# Reshaping a minibinder for a cellulose binding domain

The target is a cellulose binding domain-containing protein from Micromonosporaceae, possibly just one domain of it.

Target sequence: MGYRSKLATFLTAVLAAVMMATPASAASDTEDGLCKVDITVPSQWNSGYVVNVTIQNISARPVTWRAVLPVPPPGYIVQVWGATVTQAGSFLHIHPPPYGTGGTLLPGQSYTFGYAGTGSPVYPTVTCS

Starting binder, 63 residues: NAMTREEFREAVRRLIEQLHAEQPGLPPGEFTPEQLERIKRFVDLRLRQLREAAAASGRPPPQ

The site is a surface of strands and loops bearing the target's aromatic W45, Y76 and W81. The binder meets it with two helices and the loop between them. All structures and binding verdicts here are computed, not measured. Mutations are always in the binder, and each variant is built on and compared with the best design so far, the incumbent.

## Variant 1: F8W/L50F

Problem: Identify the predicted impact of F8W/L50F on binding strength.

Solution: Predicted binding strength decreases. Binder F8, in helix 1, and L50, in helix 2, both rest against target I77. F50 keeps that contact, but W8 leaves it and only grazes target Q79, so the extra bulk seems to buy no useful packing. The starting design remains the incumbent.

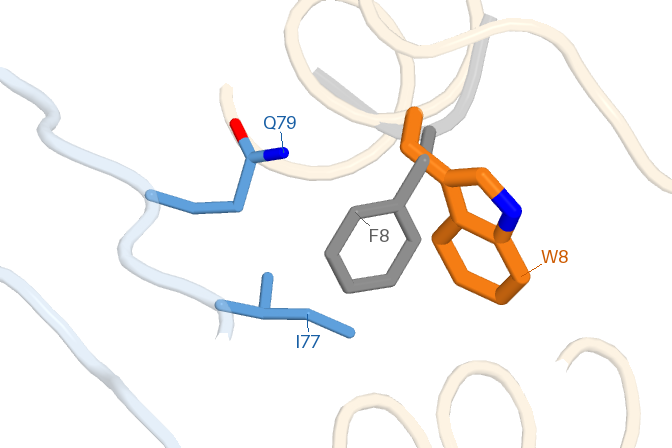
F8W near target I77 and Q79, with the old side chain gray, the new one orange and target residues blue. Dashes in these pictures mark polar contacts in a single prediction; the discussion ignores those that don't recur across predictions.

## Variant 2: F8W/K40R

Problem: Is the binder predicted to bind better with F8W/K40R?

Solution: Yes, better. This time W8 settles against target Q79. In helix 2, R40 lies on target W45 as K40 does, and its flat, charged tip may suit the aromatic ring better. F8W appears in both a loss and a gain, so its partner mutations evidently matter. Both mutations carry forward.

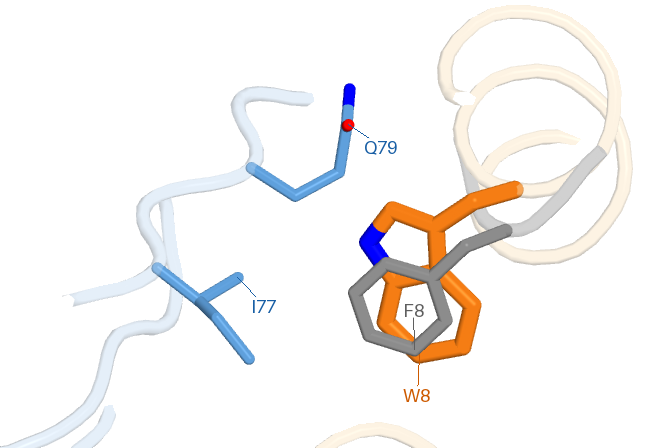
F8W beside target I77 and Q79.

## Variant 3: V12M/F42L/V43F

Problem: Is V12M/F42L/V43F predicted to improve on the incumbent?

Solution: Yes, an improvement. In helix 2, V43 reaches only target W45, whereas F43 spreads across W45, G48, V78, A116, G117 and T118. Glycine and alanine leave room that a ring can plausibly fill. In helix 1, M12 trades target W81 for V78 while keeping Q79. Binder position 42 makes no steady contact either way.

The pose shifts, bringing binder R5 onto target Y76 and W8 onto Y76 and V78. F43 is the likeliest contributor, though it is not tested alone. All three mutations carry forward.

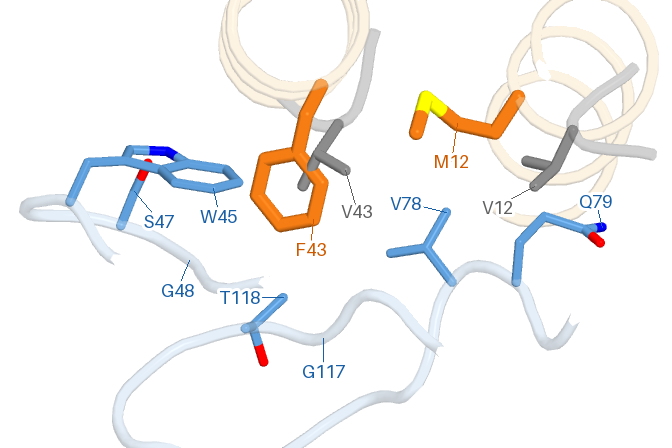
V43F and V12M among target W45, G48, V78, Q79, G117 and T118.

## Variant 4: R5E/F31M/Q63R

Problem: Label the predicted effect of R5E/F31M/Q63R: beneficial, detrimental or neutral.

Solution: Strongly detrimental. E5 gives up the contact R5 makes with target Y76, and binder W8 and R9 leave that ring too. The terminal R63 moves from target P74 to Y76, apparently without compensating. In the loop, M31 still touches target W81 but has no aromatic face to offer. The incumbent stands.

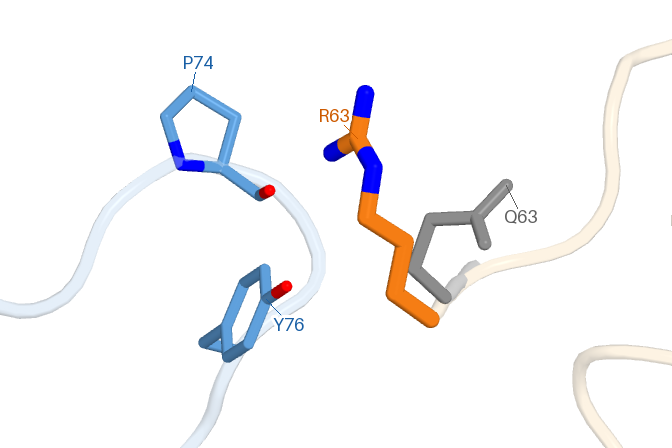
Q63R near target P74 and Y76.

## Variant 5: E30K/F31M

Problem: How does E30K/F31M affect predicted binding strength?

Solution: It falls sharply. K30 loses the faint contact of E30 with target T112, while M31 stays on target W81. Elsewhere, hydrogen bonds from binder R9 to target Q79 and binder D44 to target W45 disappear. F31M is common to two large losses, which suggests without proving that the phenylalanine matters. Neither mutation is kept.

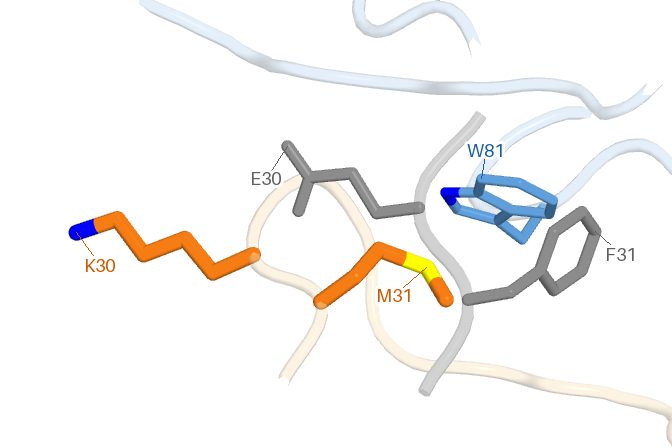
F31M and E30K near target W81, with the old binder laid onto the new pose.

## Variant 6: R13F/P28V

Problem: Does R13F/P28V give better predicted binding?

Solution: No, far worse, and the variant cannot be placed reliably on the target. In the incumbent, R13 in helix 1 leans on target Q79, while P28 touches target Y111 and hydrogen-bonds through its backbone to W81. Losing proline's rigidity may unsettle the loop, or phenylalanine may suit the polar Q79 poorly. Both mutations are dropped.

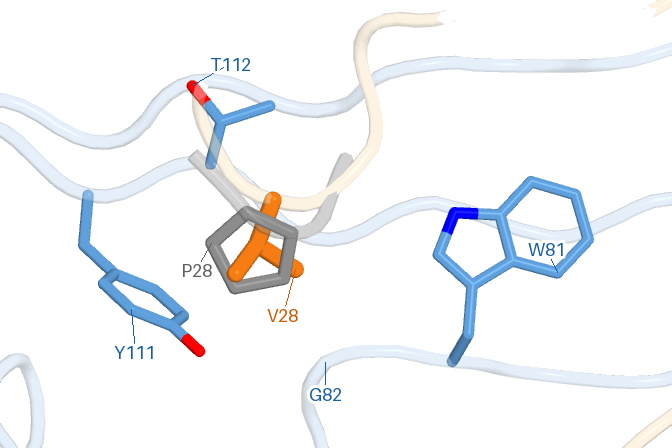
P28V beside target W81, G82, Y111 and T112.

## Variant 7: I16V/P28K/F31W

Problem: Should we expect I16V/P28K/F31W to improve on the incumbent?

Solution: No, it is a long step backward, with no trustworthy predicted pose. Binder I16, P28 and F31 all meet target W81 in the incumbent. Shortening the first, loosening the second and enlarging the third probably spoils their fit around that ring, though the blame cannot be apportioned. The incumbent stays.

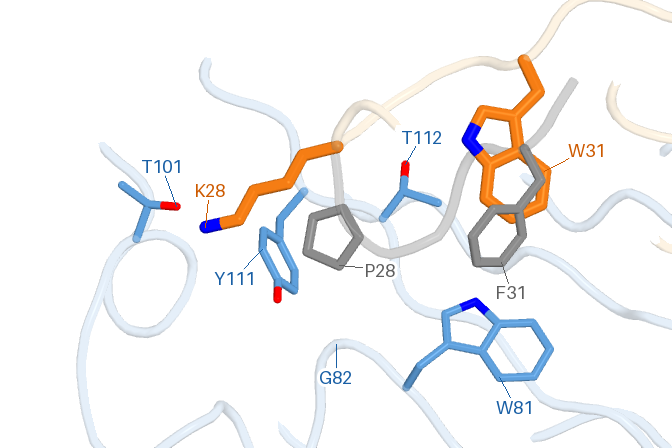
F31W and P28K near target W81, G82 and Y111, with the variant laid onto the earlier design's pose.

## Variant 8: I39L/F43Y/L47E

Problem: Is I39L/F43Y/L47E predicted to be beneficial, detrimental or neutral?

Solution: Detrimental. Along helix 2, L39 skims target V50 just as I39 does. Y43 gains a hydrogen bond to the backbone of target G117 but loses V78, A116 and T118. E47 bonds to target S47, which L47 only brushes, while binder D44 loses its bonds to target W45 and S47. The new polar contacts seem not to repay what is lost, and none of the mutations is kept.

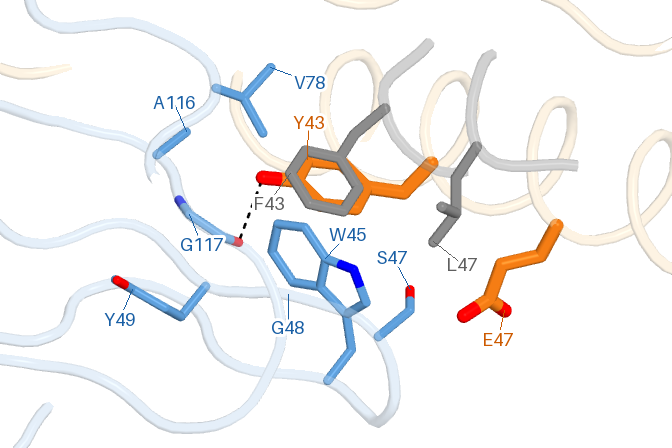
F43Y and L47E among target W45, S47, G48, V78, A116 and G117.

## Variant 9: I39A/D44E

Problem: Identify the impact of I39A/D44E on predicted binding strength.

Solution: It decreases greatly, and no dependable pose emerges. D44 hydrogen-bonds to target W45 and S47 in the incumbent, and the longer glutamate may overshoot them. I39 makes only slight contact with target V50, so any cost of alanine might lie in the binder's own packing. The incumbent holds.

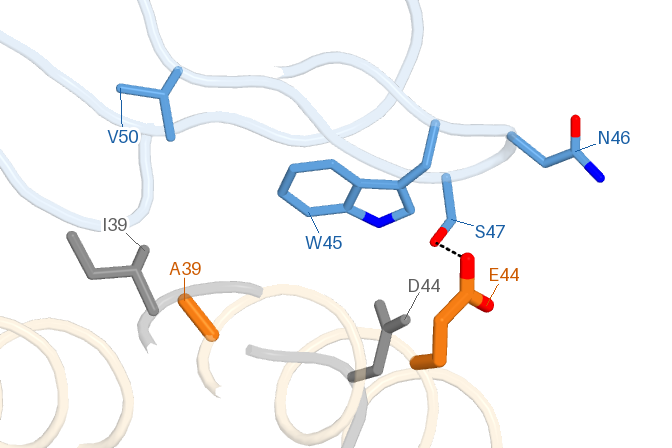
D44E and I39A near target W45, N46, S47 and V50.

## Variant 10: E30R/F31Q/R40L

Problem: Is the binder expected to bind better with E30R/F31Q/R40L?

Solution: No, much worse, and its position on the target is uncertain. The mutations remove F31 from target W81 and R40 from target W45, and reverse the charge near target T112. Disturbing the partners of both tryptophans at once is a plausible cause. The variant is set aside.

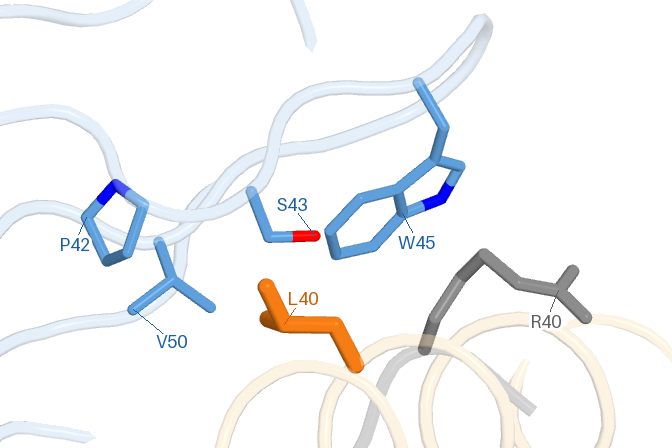
R40L near target P42, S43, W45 and V50, with the variant laid onto the earlier design's pose.

## Variant 11: R9Y/L36Y

Problem: Is R9Y/L36Y a predicted improvement on the incumbent?

Solution: No, a major step backward, without a credible pose. In the incumbent, R9 in helix 1 lies along target Y76 and V78 and has a backbone hydrogen bond with Q79. L36, in helix 2, nestles against target P42, S43 and V50. A stiff, bulky tyrosine may fit poorly at either spot. Neither is kept.

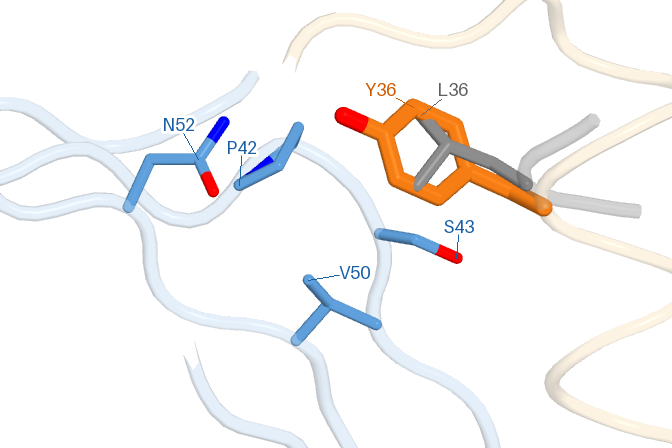
L36Y beside target P42, S43, V50 and N52.

## Variant 12: L36F/F43S

Problem: Choose a label for the predicted effect of L36F/F43S: beneficial, detrimental or neutral.

Solution: Severely detrimental. F36 keeps the same neighbors as L36. Serine at binder position 43 hydrogen-bonds to target W45 and S47 but abandons G48, V78, A116, G117 and T118. The pose shifts, and binder W8 and R9 leave target Y76. As with tyrosine, hydrogen bonds appear a poor exchange for the phenylalanine's broad packing. The incumbent remains.

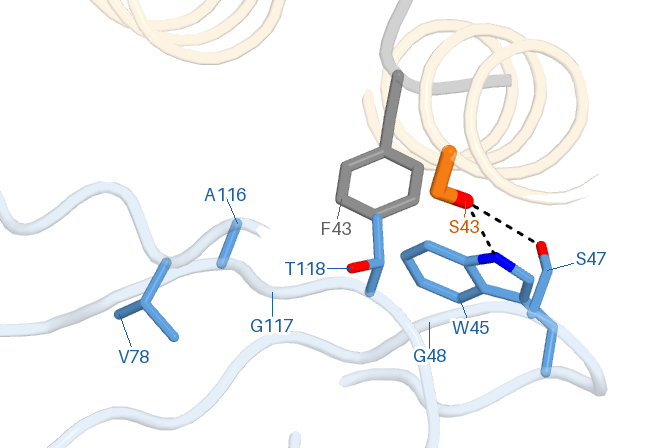
F43S among target W45, S47, G48, V78, A116, G117 and T118.

## Variant 13: R9F/M12T

Problem: What does R9F/M12T do to predicted binding strength?

Solution: It drops steeply. F9 rests on target I77 in place of R9's contacts with Y76, V78 and Q79. The shorter T12 keeps target Q79 but no longer reaches V78. Binder R5 and W8 also lose target Y76, suggesting that helix 1 needs long, flexible side chains here to stay seated. Both mutations are discarded.

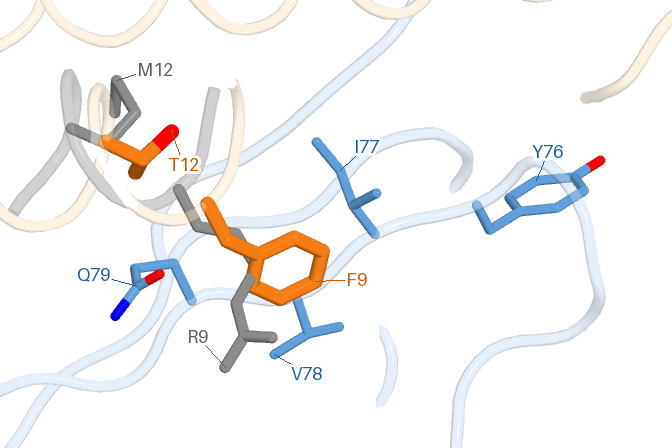
R9F and M12T beside target Y76, I77, V78 and Q79.

## Variant 14: W8F/L47D

Problem: Does the binder bind better with W8F/L47D, according to the prediction?

Solution: Yes, better. F8 keeps target V78 but lacks W8's contacts with Y76 and T118. D47 turns a glancing contact with target S47 into a hydrogen bond, and binder R46 gains one to target Y76. Some bonds go, including that from binder D44 to target W45, so the contacts explain the gain only partly. E47 also bonds to target S47 in variant 8, so that bond is no guarantee. Both mutations carry forward.

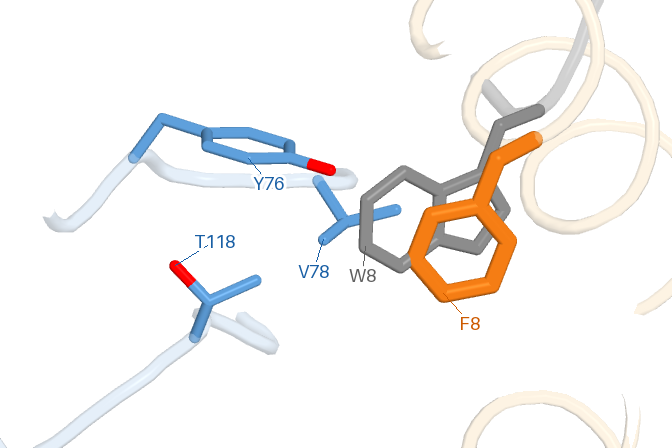
W8F near target Y76, V78 and T118.

## Variant 15: E30A/P60S

Problem: Would E30A/P60S be expected to improve on the incumbent?

Solution: No, the two are predicted to be roughly equal. A30 loses the contact of E30 with target T112, and binder G29 loses a backbone hydrogen bond to target W81. Position 60, in the binder's tail, has no steady contact before or after. The lost contacts appear dispensable, adding to the suspicion on F31 mutations in variants 5 and 10. The incumbent is retained.

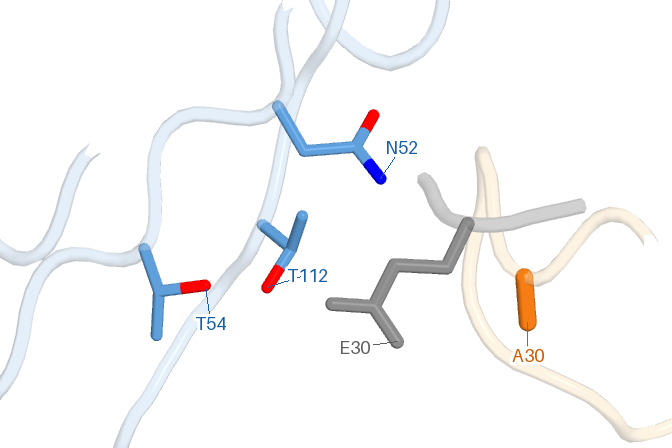
E30A near target N52, T54 and T112.

## Variant 16: R5F/F8V

Problem: Classify the predicted effect of R5F/F8V as beneficial, detrimental or neutral.

Solution: Highly detrimental. F5 sits on target Y76 as R5 does, but V8 hardly reaches target V78, which F8 packs against. Binder G29 also loses its bond to target W81. Valine may be too short, though losing arginine's charge could matter too. The incumbent is unchanged.

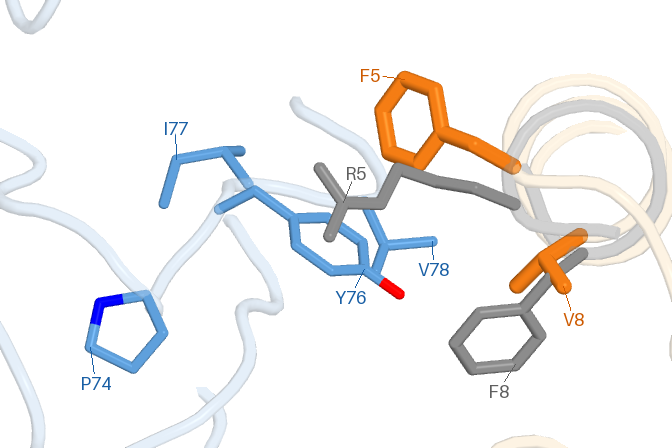
R5F and F8V beside target P74, Y76, I77 and V78.

## What this target wants

Variant 14 is the best design, predicted to bind far better than the start and with a confidently modelled interface. It carries V12M/K40R/F42L/V43F/L47D, with position 8 back at phenylalanine.

Final sequence: NAMTREEFREAMRRLIEQLHAEQPGLPPGEFTPEQLERIRRLFDLRDRQLREAAAASGRPPPQ

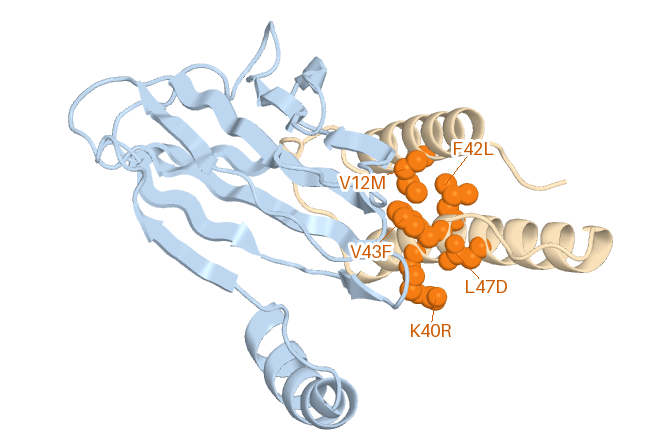
The final complex, with the target pale blue, the binder pale orange and side chains that differ from the start as orange spheres.

Because mutations come in groups, these preferences are inferences. In helix 2, the predictions favor phenylalanine at 43, covering the target patch of W45, G48, V78 and A116 to T118. Around it they favor leucine at 36 against target P42 and V50, arginine at 40 on target W45, and aspartate at 47 bonding to target S47.

In helix 1, they favor an aromatic ring at 8 and methionine at 12 against target V78, with arginines at 5, 9 and 13 along the target stretch from Y76 to Q79. Near target W81, they favor keeping binder I16, P28 and F31, while binder positions 30 and 60 look tolerant of small residues.

The predictions argue against aromatics at binder positions 9 and 36, short side chains at 8 and 12, replacing P28 or F31, and trading the packing of F43 for hydrogen bonds.